# Mutations in a minibinder against thymidylate synthase

The target is thymidylate synthase from Aurantiacibacter, possibly a single domain of it.

Target sequence: MTSVNIETKSKITKTDDCVETVVDEELVLMNIVSGVFYSLKDTGRRAWELLEGEQTFGALVDAMCSEYDVAEQTCRTELAKLIGDLEERSLVQVG

Starting binder sequence: SKEKFNSFFARLIKTDTSPETVKRILIKLAKQVPPEKKPKIIRILYQRGFDEIDESIIIEILNN

Here is the predicted structure of the unmutated complex.
């Protein structure tokens, strides 16, 4: 099992290769280099929406915990998985 | 409770998604992106082998 570790001060930035649109209340993302689509809904879509502008991982965790009834460690773990998936697909950069 | 929390998830759009739906998504994206990104999406449209991608659709994309 590969563990995804993202430091609280790490900056999360949407990449220039990512384009997005909304279809049937799902946020559809595409990497224009690979042509592969990625679909986010519910909490994953909300996390993406909170990345407007430059956002640190810690700030993203705090925002999600303020909106959702979830333990901080659970939110941190799940969000790191999402960000890792997005980074693997070149939809975000982790700085 | 407030907002219900579920596991974060994301998925690749599967090949069993309707060809018409995939085509509409690609055209919508192509119209929305800056002009310099449109050729790459148009290439993806052709690579996917959709029927009925004619010049009128391409002209529409390029003029938006």
């Amino acid at each position: 099992m590969t563990s995804v570790n993202i430091e609280t001060k790490s900056k999360i930035t949407k990449t220039d290769d990512c384009v997005e649109t909304v279809v049937d209340e799902e946020l559809v993302l595409m990497n224009i280099v690979s042509g592969v689509f990625y679909s986010l809904k519910d909490t994953g879509r909300r996390a993406w929406e909170l990345l407007e502008g430059e956002q640190t991982f810690g700030a993203l965790v705090d925002a999600m915990c303020s909106e959702y009834d979830v333990a901080e460690q659970t939110c941190r773990t799940e969000l790191a998985k999402l960000i890792g998936d997005l980074e693997e697909r070149s939809l975000v950069q982790v700085g | 409770s407030k907002e219900k929390f579920n596991s974060f998830f994301a998925r690749l759009i599967k090949t069993d998604t309707s060809p018409e739906t995939v085509k509409r998504i690609l055209i919508k994206l192509a119209k929305q992106v800056p002009p310099e990104k449109k050729p790459k999406i148009i290439r993806i449209l052709y690579q996917r082998g959709f029927d009925e991608i004619d010049e009128s659709i391409i002209i529409e994309i390029l003029n938006n």

All structures and changes in binding described here are computed predictions, not laboratory measurements.

## 1. E3I and I41M

Mutating E3I in the binder's N-terminal loop and I41M in helix 2 decreases predicted affinity. In the parent sequence, E3 lies against target Y68 and shares a backbone hydrogen bond with target D69, while I41 meets target M30 and I32. The candidate cannot be placed reliably, so contacts do not explain the loss or implicate either mutation. Both are discarded.

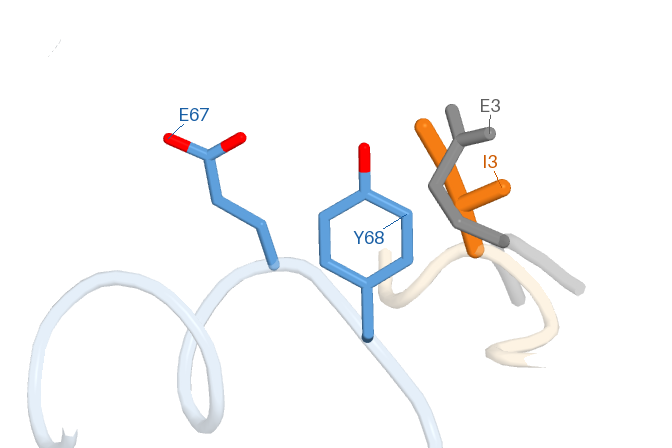
E3I beside target E67 and Y68, with the old side chain gray, the new one orange and target residues blue. The close-ups each come from a single predicted structure, whose polar contacts are dashed; some don't hold up in repeat predictions, and the text doesn't count them.

## 2. T17Y

The loop mutation T17Y greatly increases predicted affinity. Threonine has no stable contact, whereas tyrosine reaches target V28 and F37, probably covering nonpolar surface that the shorter side chain leaves exposed. The binder's N-terminal loop also shifts, bringing F8 against target Y68, V70 and C75. This candidate becomes the parent sequence.

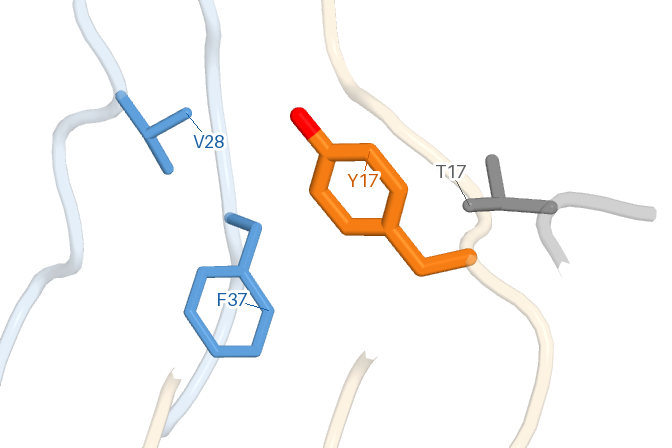
T17Y with target V28 and F37.

## 3. L26Y and K40I

Predicted affinity decreases sharply with L26Y in helix 1 and K40I in helix 2. Y26 keeps leucine's partners, target M30 and F37, but I40 nearly loses lysine's contact with target I32. Binder K37 and I41 also leave I32, and L29 leaves M30. The larger ring may crowd this hydrophobic patch, although the two effects cannot be separated. Neither mutation is kept.

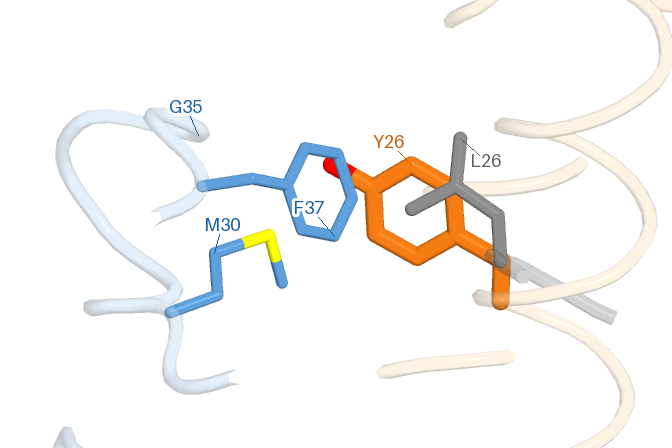
L26Y with target M30, G35 and F37.

## 4. L12E

L12E, in the N-terminal loop, decreases predicted affinity. Leucine nestles among target Y38, L40, D85 and L86, while glutamate only grazes Y38. A carboxylate is probably ill suited to a largely nonpolar site that already contains an aspartate. The parent sequence retains L12.

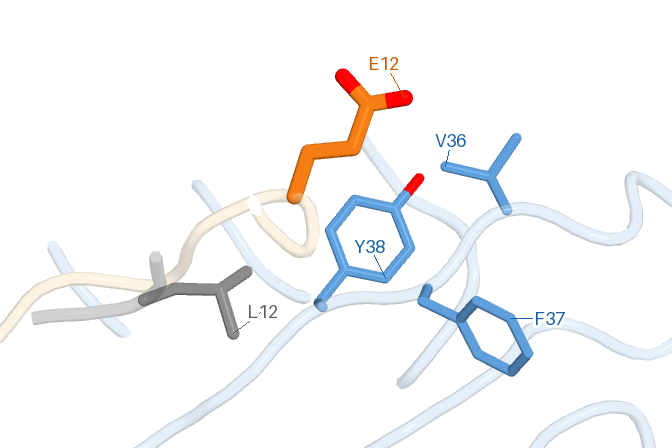
L12E with target V36, F37 and Y38, the old binder overlaid on the new pose.

## 5. K14E and T15Q

Together, K14E and T15Q in the binder's strand increase predicted affinity. Position 14 touches target V36 and Y38 with either charge. Q15 preserves the backbone hydrogen bond to target F37, and adds packing against F37 and a hydrogen bond to target S39. Its longer amide side chain may reinforce the strand pairing, but neither mutation is tested alone. Both are carried forward.

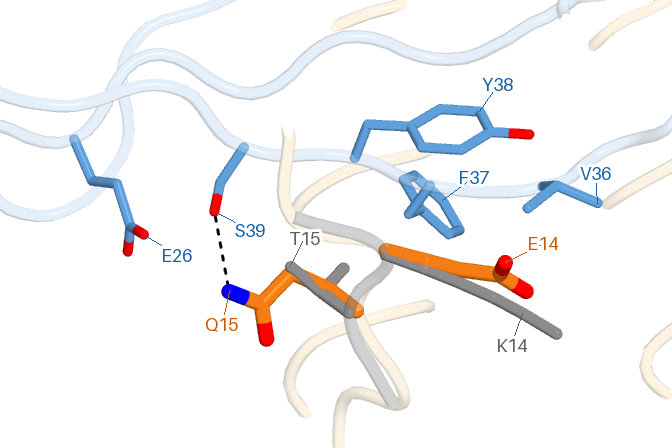
T15Q and K14E with target E26, V36, F37, Y38 and S39.

## 6. T21K and E52D

Predicted affinity increases when the binder acquires T21K in helix 1 and E52D in a loop. The threonine has no lasting partner, but lysine forms salt bridges with target D24 and E26. Binder Y17 also gains a hydrogen bond to E26, while position 52 remains off the interface. Charge complementarity is a plausible cause, though T21K is not isolated. Both mutations enter the parent sequence.

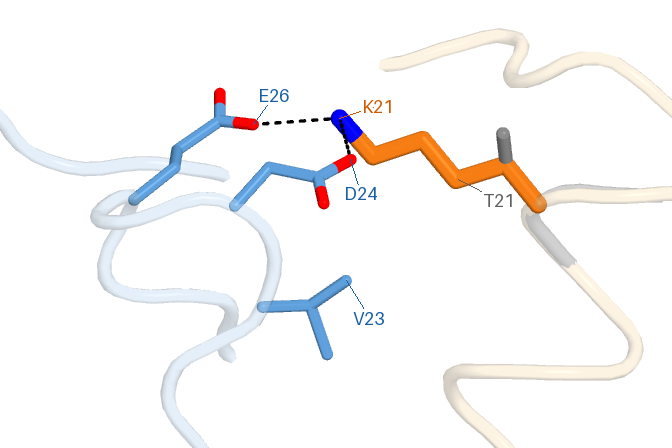
Binder T21K with target V23, D24 and E26.

## 7. S7G

S7G in the N-terminal loop leaves predicted affinity essentially unchanged. Neither residue consistently engages the target, and a new contact between binder L12 and target R89 brings no evident benefit. The mutation is not kept.

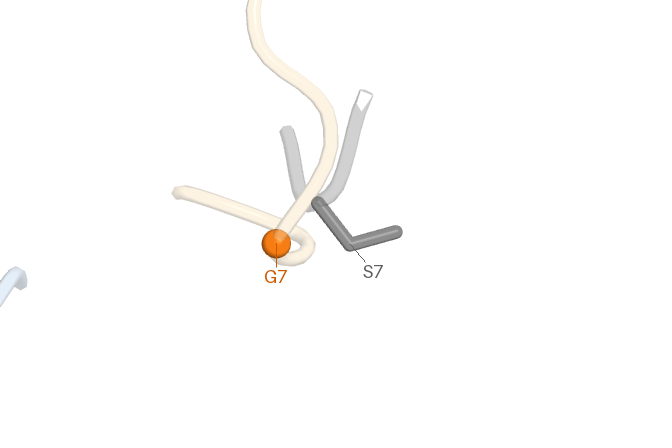
S7G, with no target residue near enough to draw.

## 8. Y17T

The loop reversion Y17T causes a large decrease in predicted affinity. Threonine gives up the hydrogen bond to target E26 and the packing against E26, V28 and F37. Binder L12 also separates from target L40, D85 and L86, suggesting that tyrosine helps position the neighboring segment as well. Y17 stays.

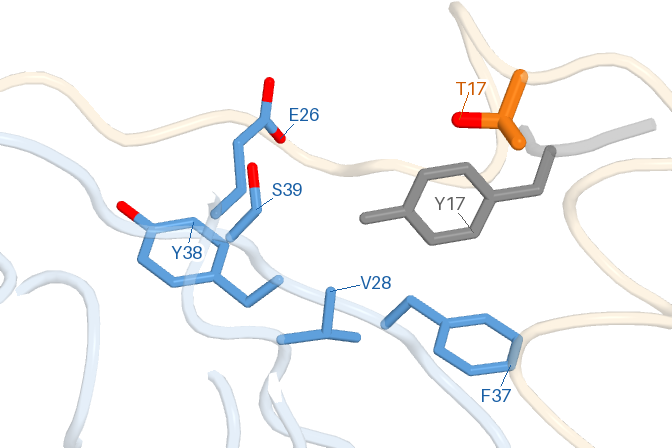
Y17T with target E26, V28, F37, Y38 and S39.

## 9. L29E

With L29E in helix 1, predicted affinity decreases steeply. Leucine spans target V19, E20, T21 and M30, whereas glutamate reaches only V19 and T21. Placing a negative charge against nonpolar side chains, close to target E20, is probably costly. The candidate is set aside.

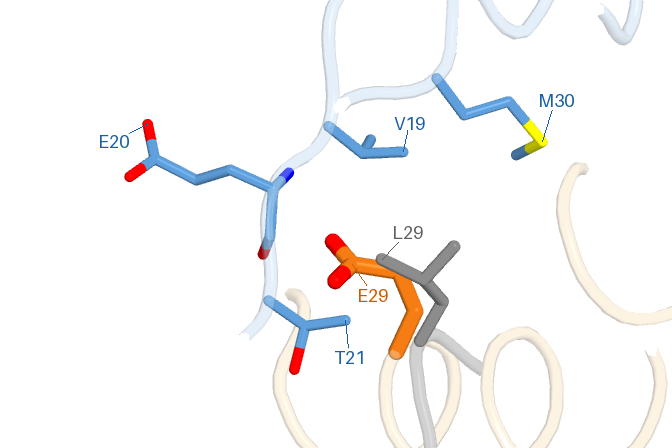
L29E with target V19, E20, T21 and M30.

## 10. F9Q and L12S

The N-terminal loop mutations F9Q and L12S decrease predicted affinity. Position 9 leaves target E78 and merely brushes S39 and L40. Serine abandons leucine's site among target Y38, L40, D85, L86 and L91, and the binder's strand loses its backbone hydrogen bonds to target F37 and S39. As with L12E, removal of a hydrophobic anchor is a likely cause, though F9Q may contribute. Both are discarded.

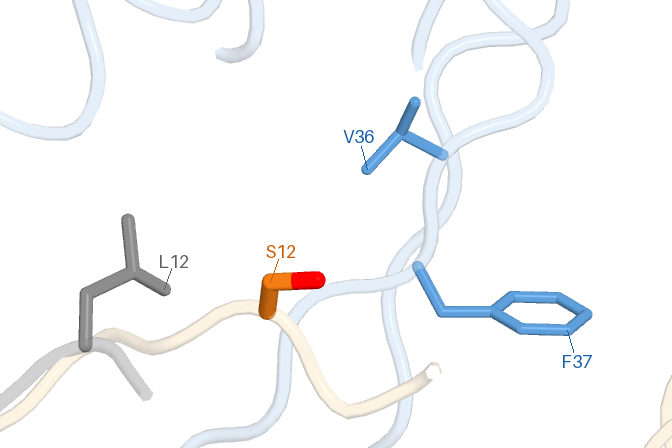
L12S with target V36 and F37, the old binder overlaid on the new pose.

## 11. R48F

Predicted affinity holds steady with R48F in helix 2. Phenylalanine maintains contact with target F37 but cannot donate arginine's hydrogen bond to the backbone of target G35, which therefore appears dispensable. The parent sequence stands.

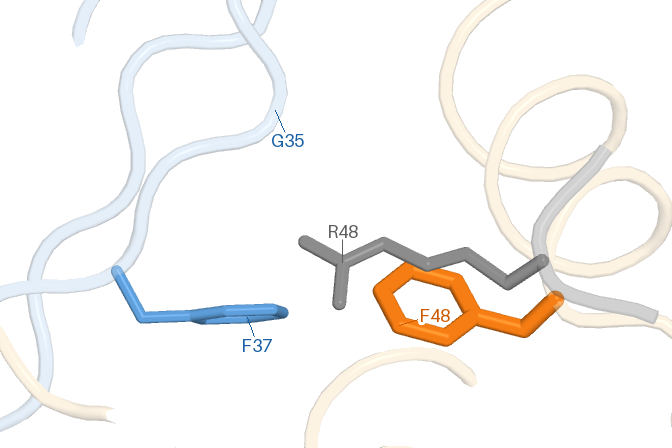
R48F with target G35 and F37.

## 12. L29I and F50Y

Combining L29I in helix 1 with the loop mutation F50Y has little effect on predicted affinity. Position 50 stays off the interface. Like glutamate, I29 retains target V19 and T21 while losing E20 and M30, so the L29E penalty probably reflects charge more than missing contacts. Binder K37 and I41 also leave target I32, suggesting that these losses alone do not explain candidate 3. Neither mutation is adopted.

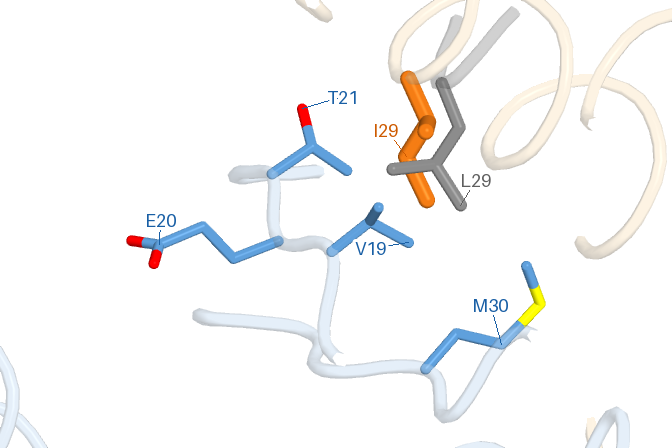
L29I with target V19, E20, T21 and M30.

## 13. I13V

The strand mutation I13V gives about the same predicted affinity. Both residues hydrogen-bond to target S39 through the backbone, and both are β-branched side chains suited to a strand. The parent sequence keeps I13.

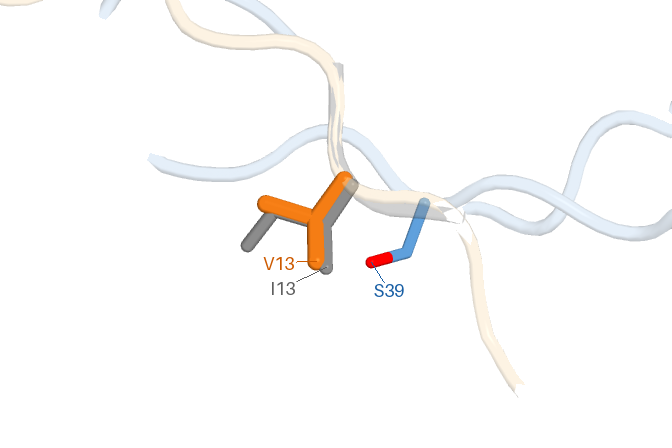
I13V with target S39.

## 14. I13V and I59E

Predicted affinity scarcely moves when I13V is paired with I59E in helix 3. The backbone bond to target S39 persists, and position 59 has no regular target partner before or after. The pair is not retained.

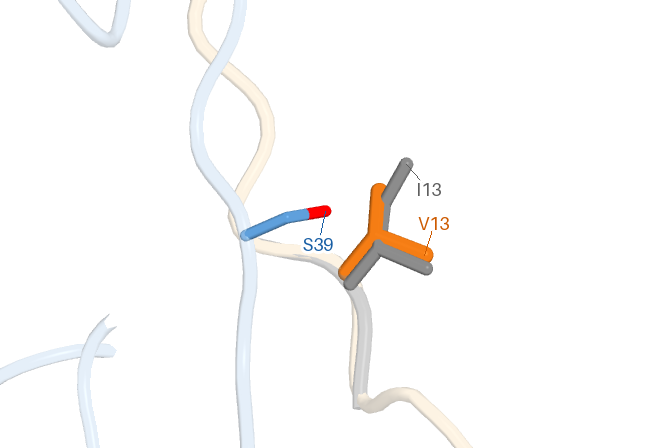
I13V in this candidate, beside target S39.

## 15. K2A and R11M

K2A and R11M, both in the N-terminal loop, produce no appreciable change in predicted affinity. Alanine loses lysine's hydrogen bond to the target C65 backbone and its contacts along S66 to D69, which seem to contribute little. Position 11 only skims the target as either residue. Neither mutation is carried forward.

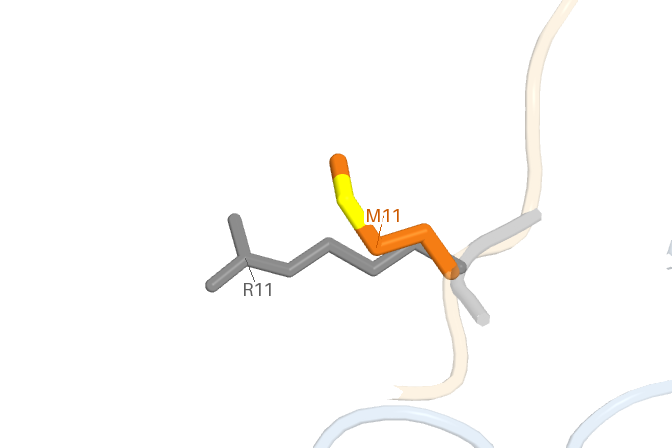
R11M, with no target residue near enough to draw.

## 16. I53L

Predicted affinity is similar after the loop mutation I53L. This conservative exchange involves a position without persistent target contact in either form, and the parent sequence is unchanged.

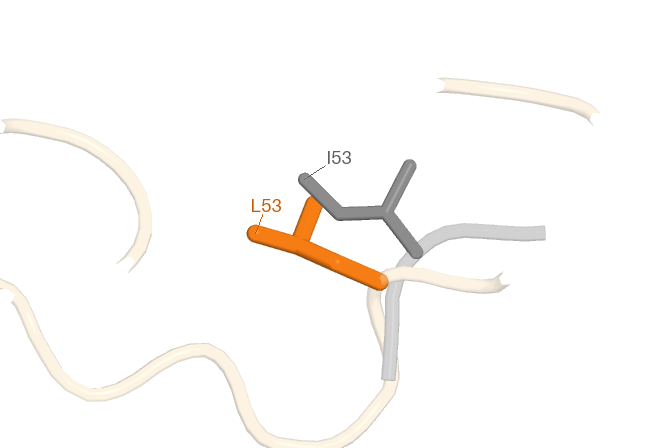
I53L, with no target residue within drawing range.

## 17. F5S

F5S in the N-terminal loop makes little difference to predicted affinity. Serine still touches target V70 but loses the ring's contact with target E78, so an aromatic group appears unnecessary here. The mutation is not adopted.

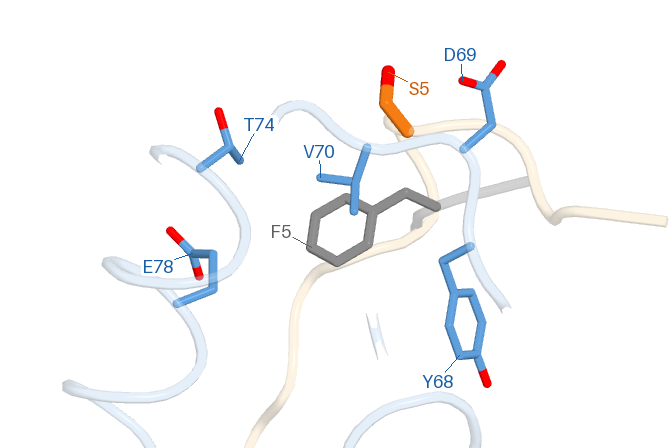
F5S with target Y68, D69, V70, T74 and E78.

## 18. F9V and V22L

A candidate with F9V in the N-terminal loop and V22L in helix 1 roughly matches the parent sequence in predicted affinity. Position 9 trades contact with target E78 for a backbone hydrogen bond to target T43, and either aliphatic residue at 22 rests against target F37. Tolerance of F9V fits a larger role for L12S in candidate 10. Neither mutation is kept.

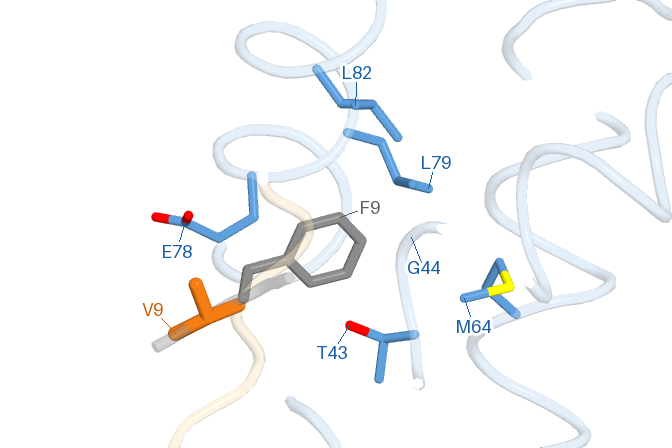
F9V with target T43, G44, M64, E78, L79 and L82.

## 19. A10G and R24Q

Predicted affinity stays level with A10G in the N-terminal loop and R24Q in helix 1. Position 10 makes only glancing contacts either way. Binder Q24 replaces a salt bridge to target D24 with packing against target V23, so that bridge may be minor or compensated. The parent sequence is retained.

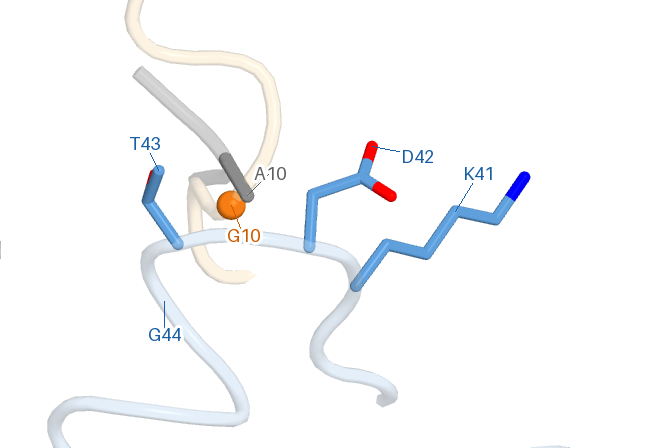
A10G with target K41, D42, T43 and G44.

## Final design and target preferences

The best design is candidate 6, carrying K14E, T15Q, T17Y, T21K and E52D. Its predicted affinity is far higher than that of the start, and its interface is modelled with confidence.

Final binder sequence: SKEKFNSFFARLIEQDYSPEKVKRILIKLAKQVPPEKKPKIIRILYQRGFDDIDESIIIEILNN

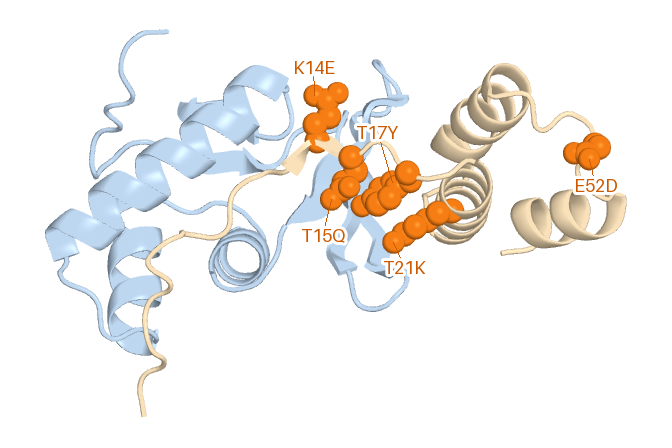
The final complex, with the target pale blue, the binder pale orange and side chains that differ from the start as orange spheres.

The predictions favor a binder that covers the nonpolar face of the target's strands and pairs with their edge. The clearest preference is for tyrosine at binder position 17, against target V28, F37 and E26. Leucine at 12 suits the site around target Y38, L40 and L86, and an aliphatic residue at 29 suits the surface by target V19. Backbone bonds from binder positions 13 and 15 hold target S39 and F37. Glutamine at 15 and lysine at 21, the latter facing target D24 and E26, are also favored, although each arrives with a second mutation.

The predictions disfavor glutamate at binder position 12 or 29, threonine at 17, and the pairs F9Q with L12S and L26Y with K40I. The mutations tried at 2, 5, 7, 10, 11, 13, 22, 24, 48, 50, 53 and 59 are tolerated without predicted gain, even where they remove a modelled hydrogen bond or salt bridge.